How does an antibody grip a surface made mostly of loops and polar side chains? The target is a type 11 methyltransferase from Methanobacterium, and this site mixes lysines, glutamates and amides with glycines that leave the backbone exposed. A binder has to compete with water for these groups. All structures and binding effects here are predicted by computer, not measured.

Target sequence: MFENRKLKKIKKLNKKAAKPEFKSDEILKSLKLHENDRIADIGCGGGYFTFKFSKNVGKNGIVYAVDMELECLDYVKDEAQKQGIKNIETVLAEDGSLELENGLSLVFLRNVFHHIEDPVNYFKHLKQFLAPDGRIVIIDYKKTKKINFVNLFGHYTPEDEILSVMENSGYLLSEKFNFLSSQSFILFKNE

Starting antibody Fv: VH: EVKLEESGGGLVQPGGSMKLSCVASGITLSDYFMSWVRQSPEKGLEWVAEIFTKSHDYATHYAASVKGRFTISRDDSKSSVYLQMNNLRPEDTGIYYCTTWKREEPGIEYWGQGTSLTVSS VL: DIVLTQSPASLAVSLGQRATISCRASESVPNYPPFSSNWFQQRPGQPPKLLIYATSKLASGVPARFSGSGSGTDFSLNIHPMEEDDTAMYFCQQEYGKYTTFGGGTKLEIK

The predicted pose of the binder on its target:
């Protein structure tokens, strides 16, 4: 009974991520992934982007699926095994710290930034795990004039706040994409 | 020096069973994904089965042509991989190779010399 | 299953010249992203040996006269200059998910 309810919740997360308005294929194309990329998918949920990254980087790349919820990580691990995927590793994110493997070429944070309590220190800490040419990708909801869950519960981050935090954390704006109507999509690199 | 040595092949009648073994030396087998690949003149190279490492809960996968008839297994303490083949068919005839791979060495793939299986009445 | 079609089936090349072998994946390949190929060499009486992985990377111990390229569904193996020891069968492979498939092979020999 609890297993069925948890599974339904995880499938709902993936179904939501797959909605056309979130333009997942356009996001992936914009990232210009390489076959040997080493990617951390922070806040991976049910692994919607994790599995897409896995396919894009191929057998010789690797994707770290990072989440605070063990049920999500168990789902991702089980699905990877069912699909015969060798290049996904799960990482449990503990409160107050994040331990990743070194040499990451891309760190992907979709709908996560607004949950980070001390973001400047968070992103300063992340620098140690990045390869010299590593990138940070931030996608998060913008405030809109429409009545919706995001605006009512404060699950958004103003774009200028993202830019300020990342600058103060020692990152440079690399690229900003405007094709998402309700979300910011910004790439950063090490200074 | 790394060696993979297959054994257990031979002549068997259709409907029969056979168990292949692959013994590895010169590597720590528990670090490797292991596969069986077969080769015949008619079908060329065909992937047959795969077994993952302990950290992936020894997950197994099979080609559609052998699923339900073949079982791959491993015993890392004996540096061995096995292929149990049941209800054999003439189209299972070929040379069976065991192969290894791990992510830390992506440009290295070890293959055994193969063991021959003939399924014929 | 992804079908890999190699061409030509047989190729004779003079010493010192270039040999090119093509591999094409079927249109039933999933819409995702970079489809990569591996290449194997099989000399008479020997098991297959990995030559190229991830489309263009040389396997351990493989000389630089071998090269691989390609994108999408079209891949190629190049050998230049051709040497006598390159007489062998050559196979392309794809490892998309758990369903590995091989091309039908190309016999390469000295003209």
């Amino acid at each position: 009974m609890f297993e069925n309810r948890k599974l339904k919740k995880i499938k709902k997360l993936n179904k939501k991520a797959a909605k056309p308005e979130f333009k997942s294929d356009e996001i992936l194309k914009s990232l210009k992934l390489h076959e040997n990329d080493r990617i951390a998918d922070i806040g991976c949920g049910g692994g919607y982007f994790t599995f897409k990254f896995s396919k894009n980087v191929g057998k010789n790349g690797i994707v770290y699926a990072v989440d605070m919820e063990l049920e999500c990580l168990d789902y991702v691990k089980d699905e990877a095994q069912k699909q015969g995927i060798k290049n996904i590793e799960t990482v449990l994110a503990e409160d107050g710290s994040l331990e990743l493997e070194n040499g990451l070429s891309l760190v992907f944070l979709r709908n996560v930034f607004h949950h980070i309590e001390d973001p400047v220190n968070y992103f300063k800490h992340l620098k140690q795990f990045l390869a010299p040419d590593g990138r940070i990708v931030i996608i998060d909801y913008k405030k809109t004039k429409k009545i919706n869950f995001v605006n009512l519960f404060g699950h958004y981050t103003p774009e200028d706040e993202i830019l300020s935090v990342m600058e103060n954390s020692g990152y440079l704006l690399s690229e900003k994409f405007n094709f998402l109507s309700s979300q910011s999509f910004i790439l950063f690199k090490n200074e | 020096e790394v060696k993979l040595e297959e054994s257990g092949g031979g002549l068997v009648q259709p409907g029969g069973s056979m168990k292949l073994s692959c013994v590895a030396s010169g590597i720590t087998l528990s670090d490797y994904f292991m596969s069986w690949v077969r080769q015949s003149p008619e079908k060329g190279l065909e992937w047959v089965a795969e077994i993952f490492t302990k950290s992936h809960d020894y997950a197994t996968h099979y080609a559609a042509s052998v699923k339900g008839r073949f079982t791959i297994s491993r015993d890392d303490s004996k540096s061995s991989v096995y292929l149990q083949m049941n209800n054999l068919r003439p189209e299972d005839t070929g040379i069976y190779y065991c192969t290894t791979w791990k992510r830390e060495e992506p440009g290295i793939e070890y293959w055994g010399q193969g063991t021959s299986l003939t399924v014929s009445s | 299953d992804i079908v890999l079609t190699q061409s030509p089936a047989s190729l004779a090349v003079s010493l010192g010249q270039r040999a090119t072998i093509s591999c094409r994946a079927s249109e039933s390949v999933p819409n995702y992203p970079p489809f990569s190929s591996n290449w194997f060499q099989q000399r008479p009486g020997q098991p297959p040996k990995l030559l190229i992985y991830a489309t263009s990377k040389l396997a351990s111990g493989v000389p630089a006269r071998f090269s691989g390229s390609g994108s999408g569904t079209d891949f190629s193996l190049n050998i230049h200059p051709m040497e006598e020891d390159d007489t062998a069968m050559y196979f392309c492979q794809q490892e998309y998910g758990k369903y590995t498939t091989f091309g039908g092979g190309t016999k390469l020999e000295i003209k």

Numbering runs sequentially along each chain. Binder residues are marked VH or VL; unmarked residues belong to the target. Each trial modifies the template, the best design so far.

## Trial 1: VH W101Y, VL Y53A

VH Trp101 in CDR-H3 rests against Lys59, and framework residue VL Tyr53 against Asn60. Following both replacements, how does binding compare with the template's?

Result: It is predicted to be far worse, with no reliable pose. Both side chains shrink, which may uncover the target loop, but their effects cannot be separated.

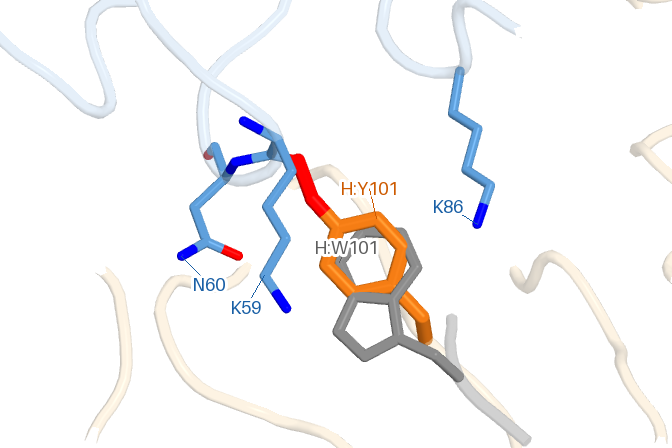
VH W101Y near Lys59, Asn60 and Lys86, with the old side chain gray, the new one orange and target residues blue. The close-ups each come from a single predicted structure, whose polar contacts are dashed; the text goes by what most predictions agree on, which may be fewer bonds.

## Trial 2: VL Y32F, S36R, K57F

VL Tyr32 leans on Lys55, while VL Ser36 grazes Glu35 and VL Lys57 grazes Asn36. What is the likely effect of replacing all three?

Result: Likely a large loss in binding, and the model cannot place the antibody reliably. Arginine may be unwelcome near the target's lysines, though the lost hydroxyl or lysine could also matter.

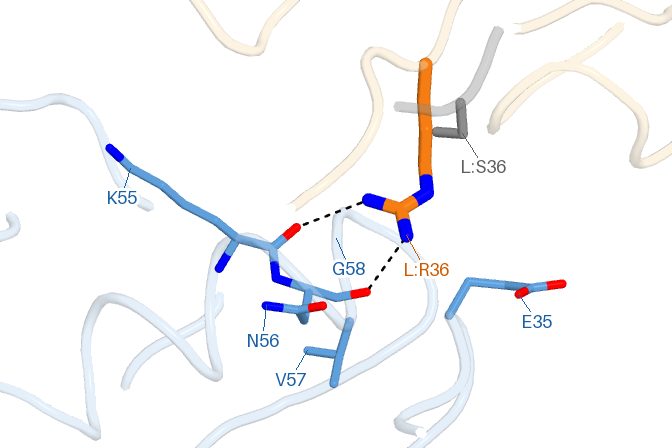
VL S36R with Glu35, Lys55 and Asn56.

## Trial 3: VL T55A

VL Thr55 in CDR-L2 only brushes Glu35. In the model, does alanine tighten or loosen the complex?

Result: It loosens the modelled complex greatly, leaving the pose uncertain. So faint a contact does not explain this.

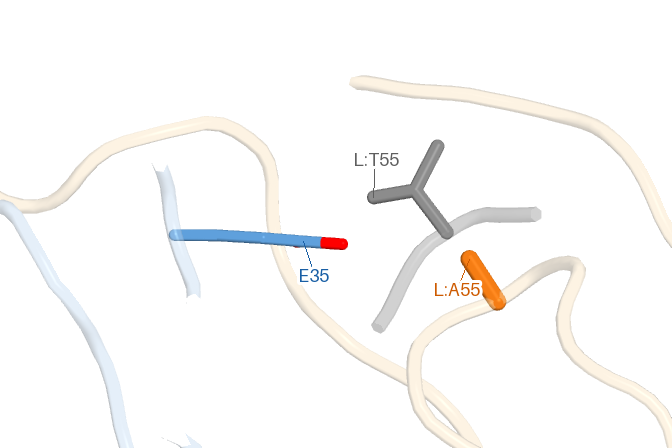
VL T55A beside Glu35.

## Trial 4: VH E50L, D57T

In CDR-H2, VH Glu50 forms a salt bridge with Lys86, while VH Asp57 forms one with Lys77 and hydrogen-bonds to Gln81. Which way do these replacements shift affinity?

Result: Downward; predicted affinity drops steeply, and no dependable pose emerges. Neutral side chains cannot keep either salt bridge, which probably accounts for the loss.

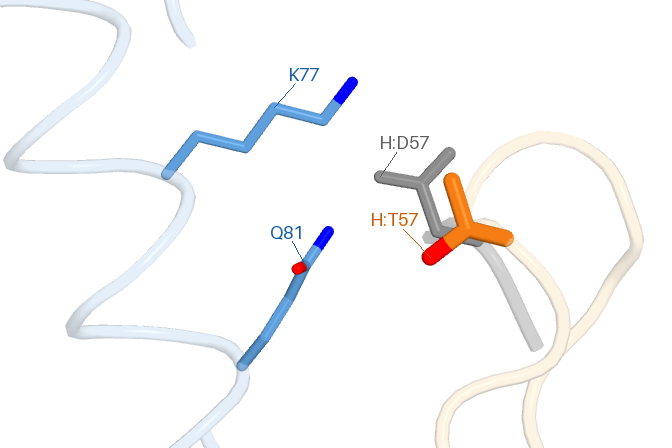
VH D57T with Lys77 and Gln81.

## Trial 5: VH F33Y, D57G, VL Y96F

VH Phe33 lies against Lys86, VH Asp57 engages Lys77 and Gln81, and VL Tyr96 contacts Lys55. Would these replacements compromise the binder's hold?

Result: Yes, likely severely, and the binding geometry is unresolved. Losing the aspartate's charge is a plausible cause, but adding one ring hydroxyl and removing another may contribute.

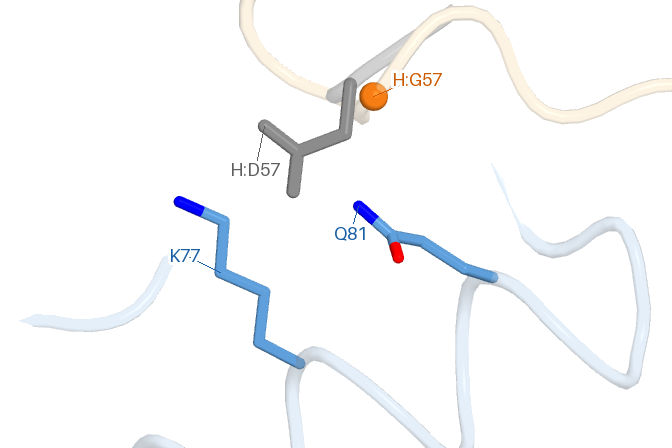
VH D57G with Lys77 and Gln81.

## Trial 6: VH F33Y, R103L, P106L

VH Phe33 contacts Lys86, and VH Pro106 skims Asn60. VH Arg103 hydrogen-bonds to the backbone of Gly61 and Lys86 and lies against Ile62 and Asn87. How does the variant compare with the template?

Result: It is expected to bind far worse, with no trustworthy placement. Leucine cannot donate arginine's side-chain hydrogen bonds, one possible cause among the three changes.

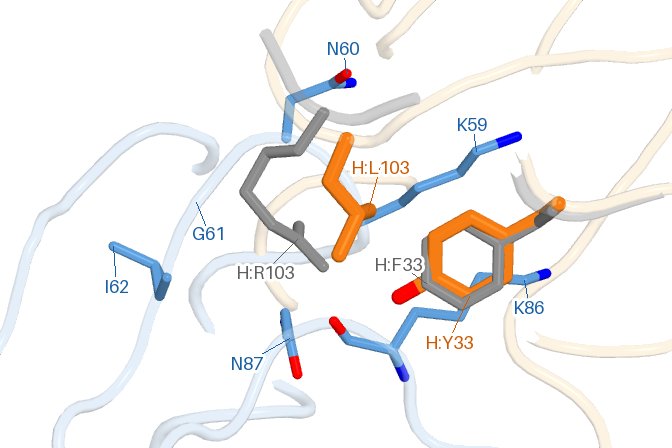
VH R103L and F33Y near Gly61, Ile62, Lys86 and Asn87.

## Trial 7: VL S36R, E95R

VL Ser36 lightly contacts Glu35, and VL Glu95 in CDR-L3 makes a salt bridge with Lys59. What is the likely effect of two arginines?

Result: Likely a large loss in binding, without a settled pose. Charge reversal probably turns attraction to Lys59 into repulsion, which the second arginine could worsen.

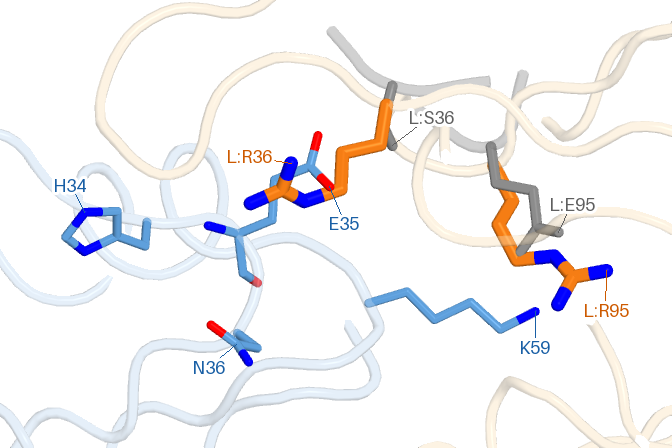
VL S36R and E95R with Glu35 and Lys59.

## Trial 8: VH F52V, VL P33D

VH Phe52 covers Gly84, Ile85 and Lys86, and VL Pro33 sits against Asn56. Do these replacements tighten or loosen the modelled complex?

Result: They loosen it greatly, and the predicted pose is unreliable. Valine may be too small to cover that loop, or the new charge may fit poorly.

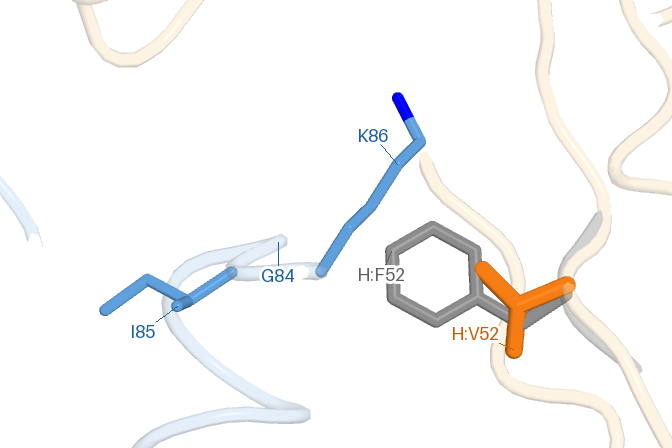
VH F52V beside Gly84, Ile85 and Lys86.

## Trial 9: VH S30G, VL P33A

VH Ser30 in CDR-H1 has no steady target contact, and VL Pro33 in CDR-L1 touches Asn56. In which direction does affinity move?

Result: Upward; affinity likely rises. VL Ala33 still touches Asn56 and adds a backbone hydrogen bond to it, while VL Tyr32 gains contact with Asp25, Leu28 and Asn56. Replacing proline frees a backbone NH and may let the loop settle closer. VH Gly30 stays clear of the target, but an indirect contribution is possible. Both replacements enter the template.

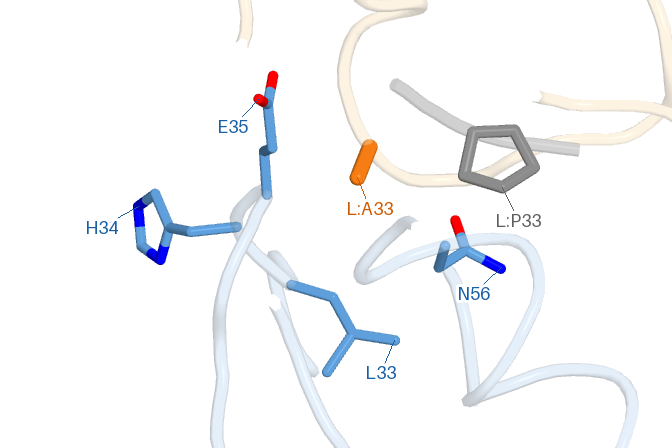
VL P33A near Leu33, His34, Glu35 and Asn56.

## Trial 10: VH R103S

VH Arg103 now hydrogen-bonds to the backbone of Lys59, Gly61 and Lys86, and still meets Ile62 and Asn87. Would serine compromise the hold?

Result: Yes, likely severely; the model finds no convincing arrangement. This lone replacement suggests that arginine's reach and multiple donors are needed to span the two loops, consistent with the leucine variant.

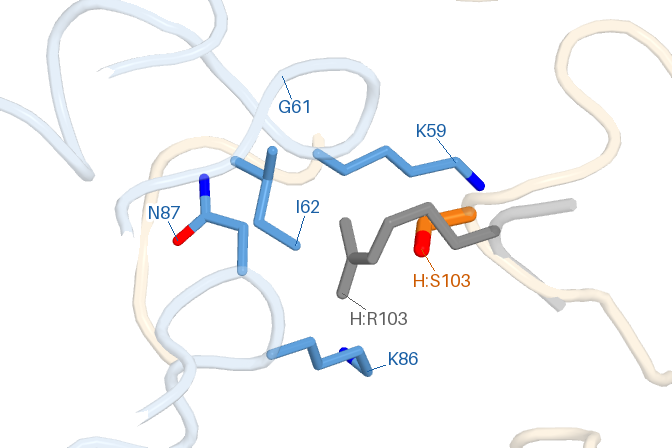
VH R103S with Lys59, Gly61, Ile62, Lys86 and Asn87.

## Trial 11: VH F33L, VL A54K, Y96K

VH Phe33 contacts Lys86, VL Ala54 contacts Glu35, and VL Tyr96 contacts Lys55. After these replacements, how does binding compare?

Result: It is predicted to be far worse, with the pose in doubt. Two rings that lay against lysines disappear, and the added positive charges may repel this lysine-rich surface.

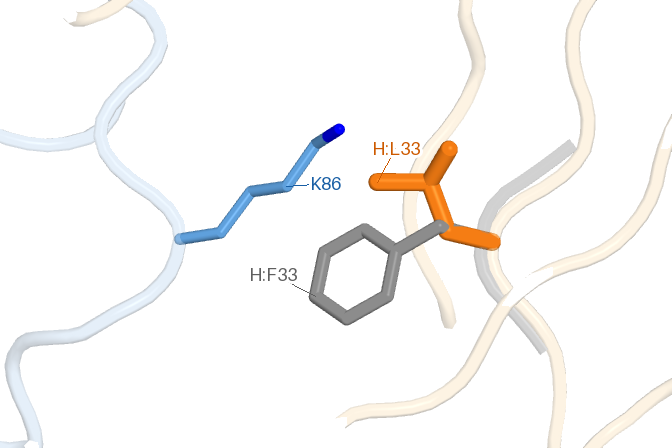
VH F33L beside Lys86.

## Trial 12: VH F52I, D57G, VL Y32W

VH Phe52 covers Gly84 through Lys86, and VH Asp57 holds Lys77 and Gln81. VL Tyr32 hydrogen-bonds to Asp25 and touches Leu28, Lys29 and Asn56. What is the likely effect?

Result: Likely a large loss in binding, with no credible pose. A flat ring, a salt bridge and a hydroxyl all go, and any could be responsible.

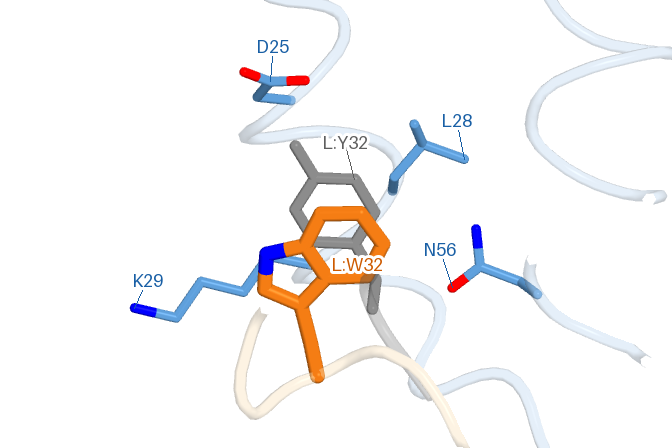
VL Y32W with Asp25, Leu28, Lys29 and Asn56.

## Trial 13: VH W101S

VH Trp101 lies along Lys59. Does serine tighten or loosen the modelled complex?

Result: It loosens the complex greatly, and placement becomes uncertain. The broad indole probably shelters the lysine's hydrocarbon stem. The earlier tyrosine variant agrees, though it carries a second replacement.

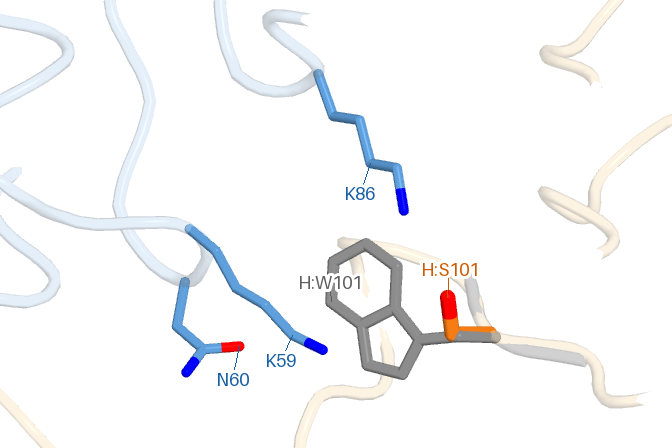
VH W101S near Lys59, Asn60 and Lys86.

## Trial 14: VH T53I, VL S36E, K98A

VH Thr53 makes no lasting target contact, and VL Ser36 now hydrogen-bonds to Glu35. VL Lys98 hydrogen-bonds to the Lys82 backbone and touches Gln83. Which way does affinity shift?

Result: Upward; affinity likely rises, and the pose shifts. VL Glu36 forms a salt bridge with Lys59 and a hydrogen bond with Asn60. VL Ala98 nestles against Gly84, bonding backbone to backbone. VH Ile53 just reaches Glu89, to which VH Ser55 and VH His56 now hydrogen-bond.

Some contacts go, including VH Arg103 with Gly61 and VL Tyr32 with Asp25. Better charge matching may explain the gain, which would also fit the losses with arginine at VL position 36, but no replacement is isolated. All three are carried forward.

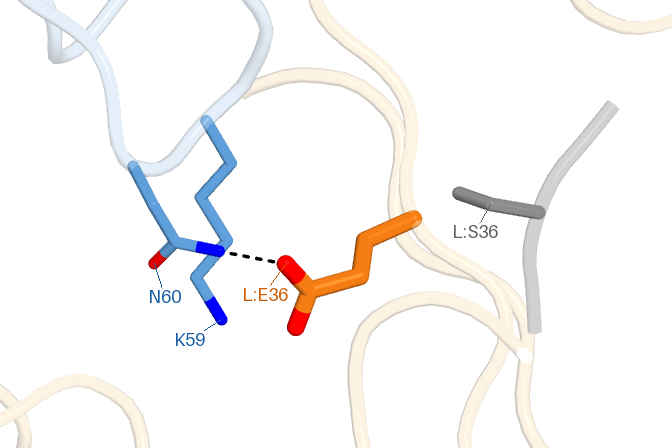
VL S36E with Lys59 and Asn60.

## Trial 15: VH H56Q

VH His56 in CDR-H2 touches Lys86 and hydrogen-bonds to Glu89 and, through its own backbone, to Gln81. Would glutamine compromise the hold?

Result: Unlikely; the hold probably tightens. VH Gln56 keeps both hydrogen bonds and adds others to the backbone of Lys86 and Ile88. Its flexible amide, both donor and acceptor, seems well suited to exposed backbone. Meanwhile, Asn60 loses its hydrogen bond with VL Glu36 and gains one with the VH Arg103 backbone. The replacement joins the template.

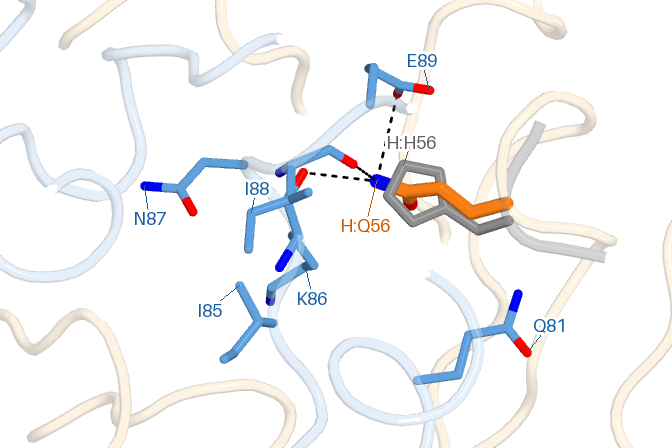
VH H56Q with Gln81, Lys86, Ile88 and Glu89.

## Trial 16: VH F33M, VL Y53F, G97S

VH Phe33 rests on Lys86, VL Tyr53 grazes Asn60, and the VL Gly97 backbone hydrogen-bonds to Lys86. How does this variant compare with the template?

Result: It is predicted to bind far worse, with no secure pose. Losing the ring or constraining the glycine's backbone could disturb the pocket around Lys86, although the missing hydroxyl may also count.

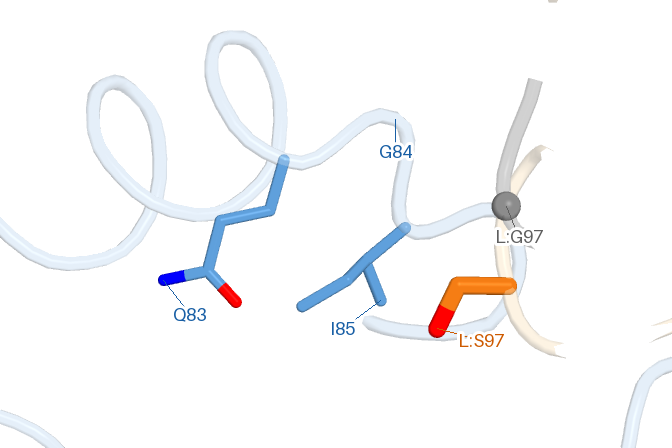
VL G97S near Gln83, Gly84 and Ile85.

## What the target wants

The best design comes from trial 15 and carries VH S30G, T53I and H56Q with VL P33A, S36E and K98A. Its modelled interface is confident, and it is predicted to bind far better than the starting antibody.

Final sequence: VH: EVKLEESGGGLVQPGGSMKLSCVASGITLGDYFMSWVRQSPEKGLEWVAEIFIKSQDYATHYAASVKGRFTISRDDSKSSVYLQMNNLRPEDTGIYYCTTWKREEPGIEYWGQGTSLTVSS VL: DIVLTQSPASLAVSLGQRATISCRASESVPNYAPFESNWFQQRPGQPPKLLIYATSKLASGVPARFSGSGSGTDFSLNIHPMEEDDTAMYFCQQEYGAYTTFGGGTKLEIK

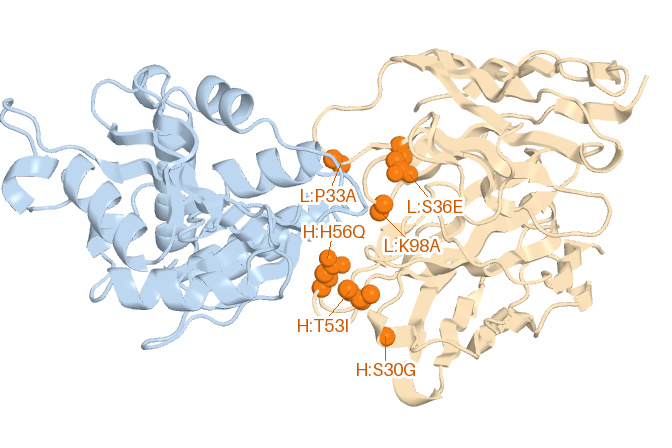
The whole final complex, with the target pale blue, the binder pale orange and side chains that differ from the start as orange spheres.

The predictions favor meeting target lysines with acids and aromatic rings. Lys86 pairs with VH Glu50 and is flanked by VH Phe33, Phe52 and Trp101. Lys59 takes VL Glu36 and Glu95 along with that tryptophan, and Lys77 takes VH Asp57.

They also favor hydrogen bonds to exposed backbone, from VH Gln56 and VH Arg103, both of which also engage Glu89. Small residues appear to suit VL positions 33, 97 and 98, where the binder's own backbone can approach the target.

Single replacements argue most clearly for glutamine at VH 56 and for keeping VH Trp101, VH Arg103 and, for unclear reasons, VL Thr55. Combined replacements suggest, less firmly, avoiding new positive charge near the lysines, loss of the acids that pair with them, and removal of the rings around Lys86.